Tuning a minibinder against a Campylobacter jejuni restriction endonuclease subunit S

The target was restriction endonuclease subunit S from Campylobacter jejuni, possibly just one domain of it.

Target sequence: MKNFKDSGIEWLGEIPQHWEVVKIKFLAIFYTGDSIKDSEKHKYCFLNNSIPYISTKDIDINTNVIDYNNGMFIEKNDANFKRAYTNSILLCLEGANAGKKIAFLDKEVCFVNKLCCISSKTKKLNSKFLFYFLQSVFFKNVFIANIKGLIGGITTDQLGNFYMLFPPLKEQEQIANFLDEKCKKIDLLIEKTEKQIKLIKEYKTTLINQAVCGRINN

The starting design was a 69-residue minibinder: SSVSFSGFTEKQILFFIKNYLGFKFAIDMVSGDKRETANKFIDEYKDKFKDNPEAFESFKSLVYSIVEN

Predicted structure:
Amino acid sequence: MKNFKDSGIEWLGEIPQHWEVVKIKFLAIFYTGDSIKDSEKHKYCFLNNSIPYISTKDIDINTNVIDYNNGMFIEKNDANFKRAYTNSILLCLEGANAGKKIAFLDKEVCFVNKLCCISSKTKKLNSKFLFYFLQSVFFKNVFIANIKGLIGGITTDQLGNFYMLFPPLKEQEQIANFLDEKCKKIDLLIEKTEKQIKLIKEYKTTLINQAVCGRINN
Amino acid sequence: SSVSFSGFTEKQILFFIKNYLGFKFAIDMVSGDKRETANKFIDEYKDKFKDNPEAFESFKSLVYSIVEN
Repeated sequence: MKNFKDSGIEWLGEIPQHWEVVKIKFLAIFYTGDSIKDSEKHKYCFLNNSIPYISTKDIDINTNVIDYNNGMFIEKNDANFKRAYTNSILLCLEGANAGKKIAFLDKEVCFVNKLCCISSKTKKLNSKFLFYFLQSVFFKNVFIANIKGLIGGITTDQLGNFYMLFPPLKEQEQIANFLDEKCKKIDLLIEKTEKQIKLIKEYKTTLINQAVCGRINN
Repeated sequence: SSVSFSGFTEKQILFFIKNYLGFKFAIDMVSGDKRETANKFIDEYKDKFKDNPEAFESFKSLVYSIVEN
């Protein structure tokens, strides 16, 4: 029978006895990206063998999917643009989407300064577990409580001082794999429903066209 | 009824489930009884559907389908 303990954090509640609560800065690294002036955006289009440049608009708030083919790319040798690598996380830290837009990286990207790259700095922290933790009510409540100024955001120093749950790696993997499987299943069900609606709309259009042309029994 | 042919209603329920599939829910599913965890989740959010019993039945059915073995 598993024992639980008070985490010492009111909004976090009880956690399993063998779990730890650790500041994120001890387990992960953080850095924000680089802006591109509107007048200079034309320089970054259609580059062959180039790295995608991700802005907040390229992350879907509902699916957390990144559009890597948005038309903005950085040359591999451009030292002015920071890189985020596969298995890193992009989290929006400022503006209307602060704490709301998040994505898990499948490939190397450059990214806008409103996004923060977050990556594990230890083999004891699973990257997908971190990704799902940053979407949790635990994390979101702390994020919202710490938003400052009219632009609505937090700094990387504030982010690093937030606490996270730190279970043994095996349990991290079990939780992450469960959420991966179930979120994928939900996304497939949503896609199936959208296809069914499209087919119904196309059938309705066909019936209307047939009636207008006088091809349905008058 | 609008629920029976409302693909967007099922889509809304699925987005609701995805948005509220929480870290705590995953902990309980991994470490505990799947059916009991599903029942607690359904009970926690039943008031969101109090004015639409057809949507609530769809919600329950989808939750059980998603958490099945």

The site was largely helical, running along target F178, K182, I186 and I190, with an aromatic patch around F129, Y132 and F133. No experiments back the structures or binding outcomes here, which are all computed predictions. Each trial was made on, and compared with, the best design so far.

Trial 1 combined S31F in binder helix 2 with S65D in helix 4, and the design was predicted to bind much more tightly. S31 had only grazed target K2, whereas F31 packed against W19, E171, Q174 and I175. D65 kept the backbone hydrogen bond to target K185 and added a salt bridge to it. Burying a ring and pairing charges could both have helped, and both mutations were carried forward.

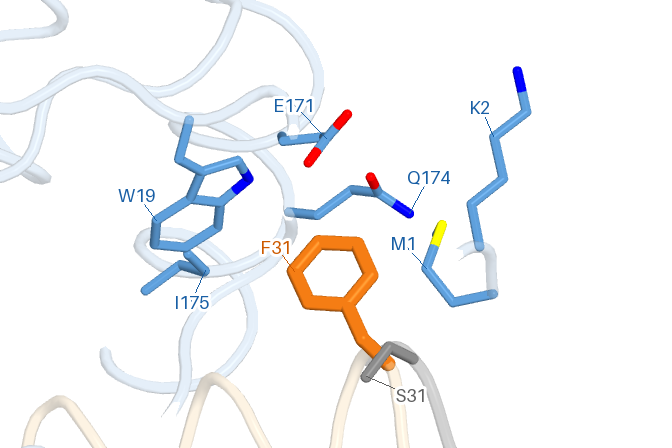
S31F near target W19, E171, Q174 and I175, with the old side chain gray, the new one orange and target residues blue. Dashes in these pictures mark polar contacts in a single prediction; only those that persist from model to model count as bonds in the text.

Trial 2, F25M and M29L in helix 2, gave an expected weaker binder. L29 still touched target F178, but M25 lost the contact F25 had made with it, perhaps because a flexible chain replaced a flat ring. Hydrogen bonds to target E14 and K182 also disappeared elsewhere.

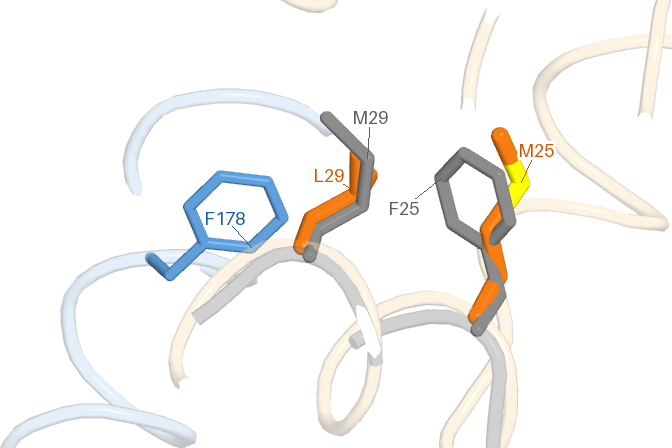
M29L and F25M with target F178.

Trial 3 put I27W and M29F into helix 2 and left predicted binding about the same. I27 had packed on target W19. W27 also reached F4, P16 and H18 and hydrogen-bonded to E171, while F29 stayed on F178. Binder F23 lost touch with target Y132 and I175, which may have offset the gains. Neither mutation was kept.

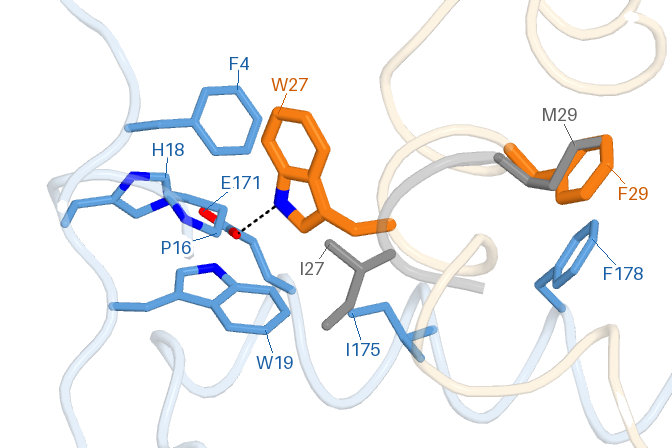
I27W and M29F with target F4, P16, H18, W19, E171 and F178.

With L21W, in the loop before helix 2, the trial 4 design was predicted to bind more weakly. The leucine had only skimmed the target, while the tryptophan packed on F178 and K182. Binder N69 lost its backbone hydrogen bond to K182, but the contacts did not clearly explain the decline.

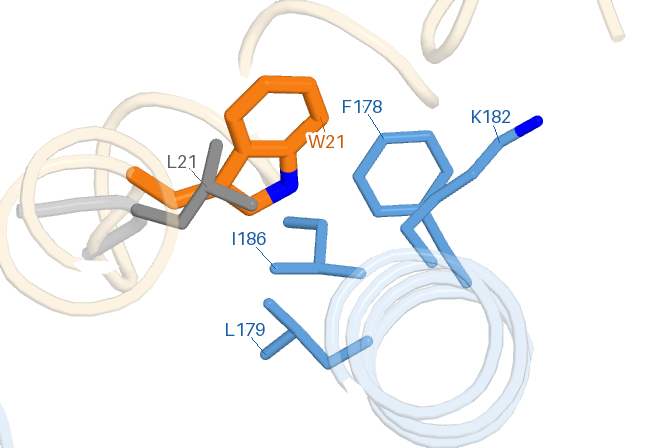
L21W with target F178, L179, K182 and I186.

Trial 5 paired K18H in helix 1 with A26I in helix 2, and a much weaker binder was expected. K18 had formed a salt bridge with target D187, and A26 had sat against F178 and L179. The variant could not be placed reliably on the target. Lost charge or crowding by the branched isoleucine could have been responsible.

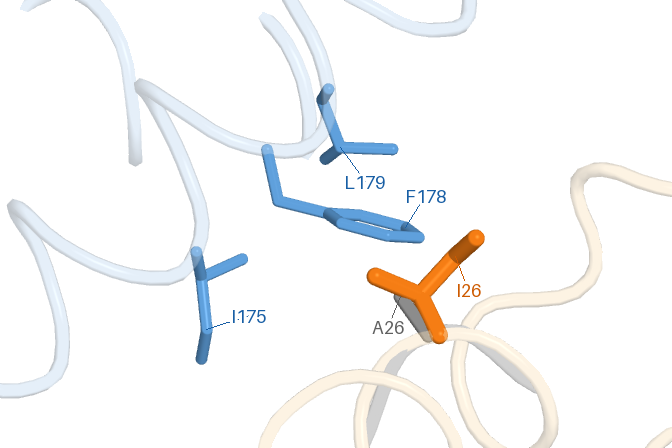
A26I with target I175, F178 and L179.

Trial 6 made M29A in helix 2, which was predicted to bind more tightly and was carried forward. Alanine still touched target F178, so methionine's length seemed unnecessary. No new contact explained the gain, though alanine favors helices and has less flexibility to lose on binding.

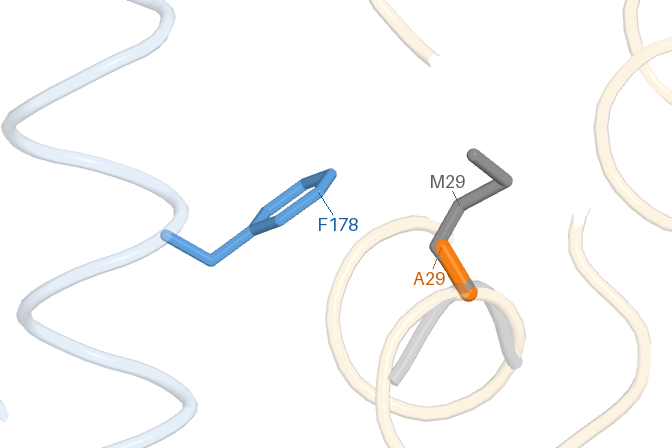
M29A with target F178.

Trial 7, Q12E in helix 1, made no real difference to predicted binding. Neither side chain held a lasting contact with the target, so the added charge apparently had no partner. Q12 stayed.

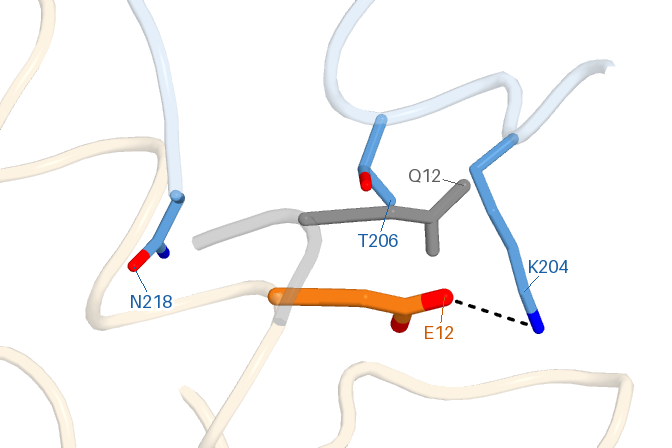
Q12E with target K204, T206 and N218.

In trial 8, D28M and A29M in helix 2 produced an expected weaker binder. M28 packed on target F4, which the aspartate had hardly reached, and M29 touched F178 as alanine had. Undoing the previous gain at position 29 could account for the result, leaving the effect of D28M uncertain.

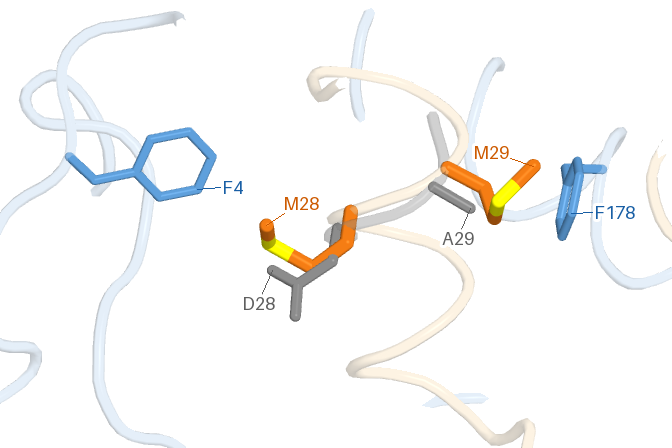
A29M and D28M with target F4 and F178.

Trial 9 introduced F25I and F31S in helix 2, and the design was predicted to bind much more weakly. I25 retained contact with target F178, but S31 gave up the ring's packing on W19, E171, Q174 and I175, and the binder shifted. Together with trial 1, this suggested that F31 was an anchor, although neither trial changed it alone.

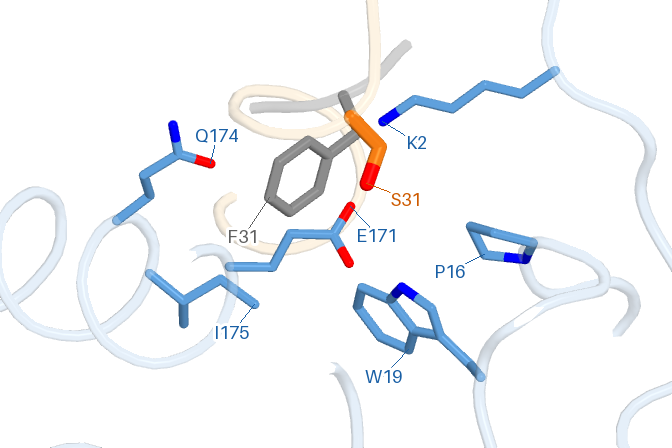
F31S with target W19, E171, Q174 and I175.

Trial 10 combined K11V in helix 1 with V30S in helix 2 and was predicted to bind more weakly. V11 touched target T193 but lost the lysine's packing on I190 and salt bridge to E194. The small, polar S30 only brushed Q174 and F178, where valine had packed. Either loss might have mattered.

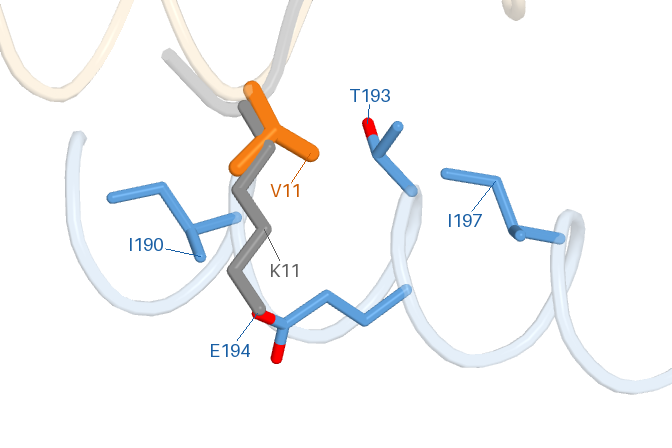
K11V with target I190, T193, E194 and I197.

L14F in helix 1 and K24P in helix 2 made the trial 11 design a much weaker expected binder. F14 kept target L189 and I190 but lost I186. P24 stayed on F138 without the lysine's hydrogen bond to the E14 backbone. Proline may also have strained the helix, since it lacks a backbone NH.

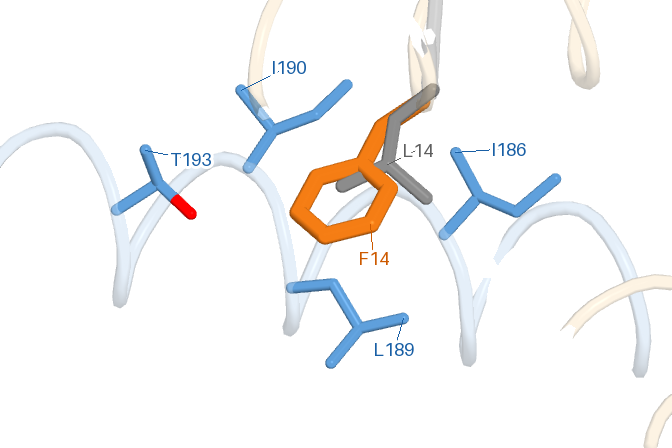
L14F with target I186, L189, I190 and T193.

Trial 12 added hydroxyls in helix 2 through F23Y and F25Y, and the design was predicted to bind much more weakly. F23 had nestled among target F129, Y132, F133, S136, F138, L165 and I175, but Y23 kept only F133, S136 and L165. Y25 came away from F178. These mostly nonpolar surroundings probably accommodated hydroxyls poorly.

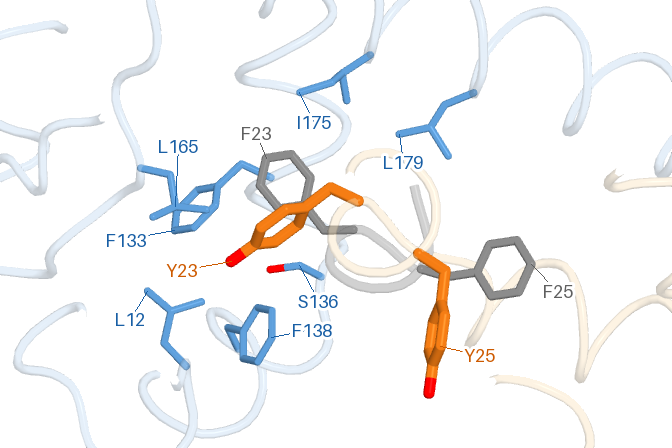
F23Y and F25Y with target F133, S136, F138, L165 and I175.

Trial 13, K24H in helix 2, left predicted binding essentially unchanged and was not kept. Histidine still packed on target F138 but lost the hydrogen bond to E14. That bond therefore looked dispensable, pointing to proline itself or L14F as the trouble in trial 11.

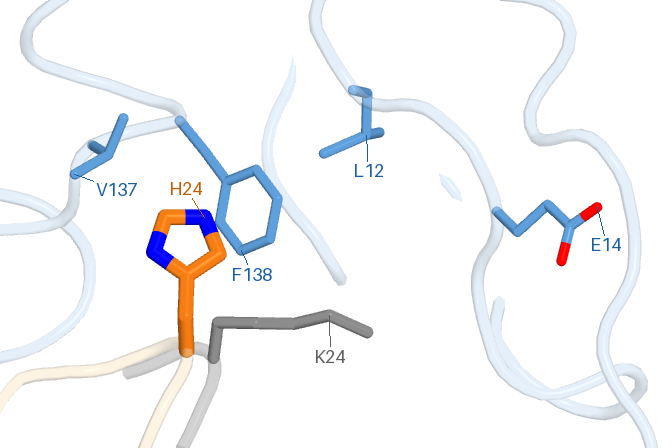
K24H with target L12, E14, V137 and F138.

For trial 14, K11Y in helix 1 and L21V in the following loop gave a binder expected to be about as strong. Y11 traded the salt bridge with target E194 for a hydrogen bond, kept I190 and added T193 and I197, perhaps an even exchange. V21 packed on I186, which binder L14 lost. Neither mutation was retained.

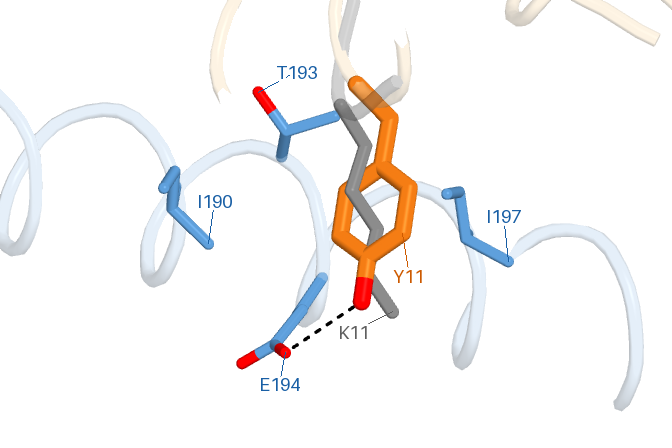
K11Y with target I190, T193, E194 and I197.

Trial 15 joined F23A in helix 2 with I66W in helix 4, and much weaker binding was predicted. No trustworthy bound arrangement emerged. Alanine would have largely emptied the aromatic pocket F23 had filled, while tryptophan added bulk where I66 had met target K182 and I186. Their effects could not be separated.

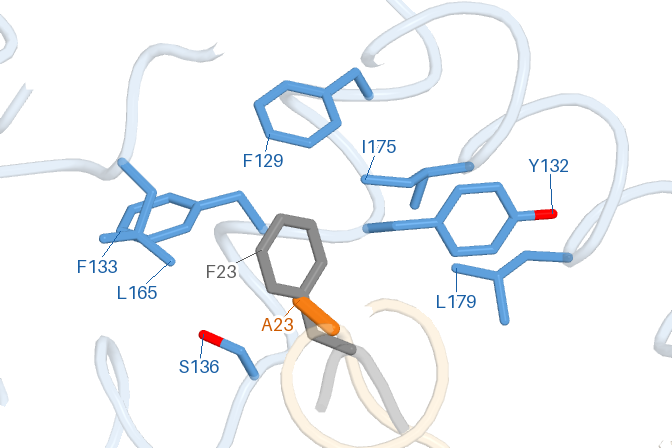
F23A with target F129, Y132, F133, S136, L165 and I175.

Trial 16 placed E10K and Y20K in helix 1, giving an expected stronger binder, and both were carried forward. Position 10 only grazed target T193 before and after, and position 20 had no stable contact either way. Direct contacts did not explain the gain, though the more positive charge may have suited acidic target residues such as D187 and E194.

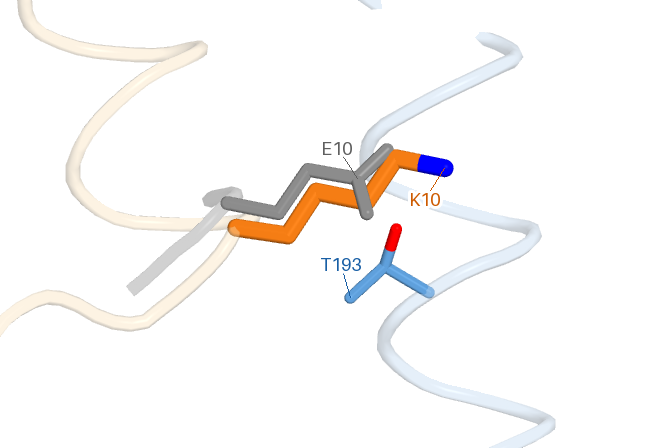
E10K with target T193.

Trial 17 combined F5D in the N-terminal loop with I66W in helix 4 and was predicted to bind much more weakly. D5 lost the ring's hydrophobic contact with target I200. W66 kept the isoleucine's contacts with K182 and I186, but neighboring binder D65 lost its backbone hydrogen bond to K185. Either mutation could have contributed.

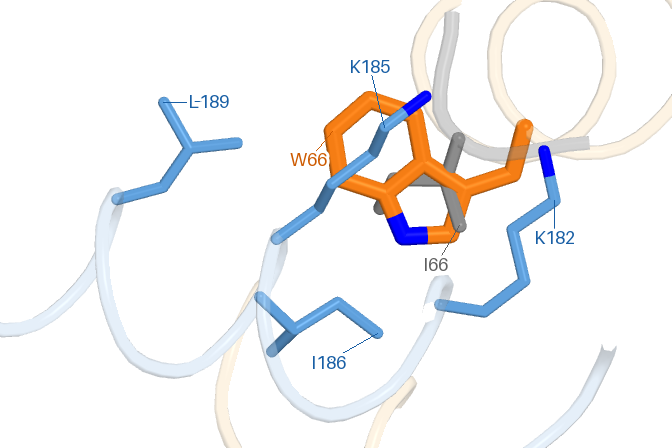
I66W with target K182, K185, I186 and L189.

The best design overall came from trial 16 and carried E10K, Y20K, M29A, S31F and S65D. It was predicted to bind much more tightly than the start, with a confidently modelled interface.

Final sequence: SSVSFSGFTKKQILFFIKNKLGFKFAIDAVFGDKRETANKFIDEYKDKFKDNPEAFESFKSLVYDIVEN

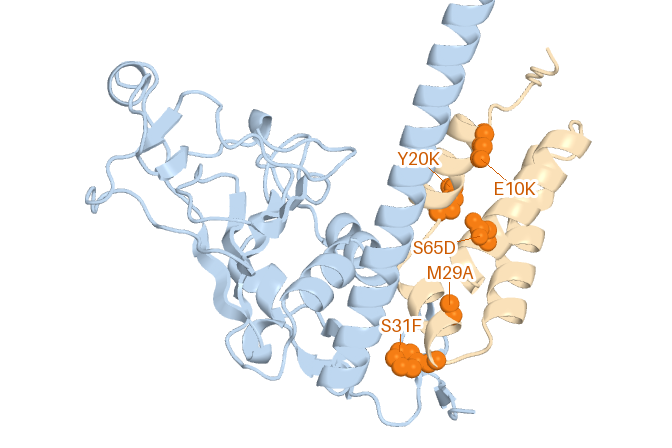
The final complex, with the target pale blue, the binder pale orange and side chains that differ from the start as orange spheres.

For this target, the predictions favored a hydrophobic helix 2, with binder F23 in the pocket around target F133 and F31 against W19 and I175. Target F178 was best covered by binder F25, small alanines at 26 and 29, and V30. Binder L14 and I66 supplied aliphatic packing on target I186, and F5 covered I200. Around this core, the favored design paired binder K11 with target E194, K18 with D187 and D65 with K185, although tyrosine at 11 appeared tolerable. Lysines at binder 10 and 20 helped as a pair.

The predictions argued against tryptophan at binder 21 and methionine in place of A29. Less certainly, because they came in pairs, they disfavored tyrosine or alanine at 23, serine at 30 or 31, aspartate at 5, proline at 24, replacing K18 or F25, and extra bulk at 14, 26 or 66. More contact alone did not reliably improve predicted binding.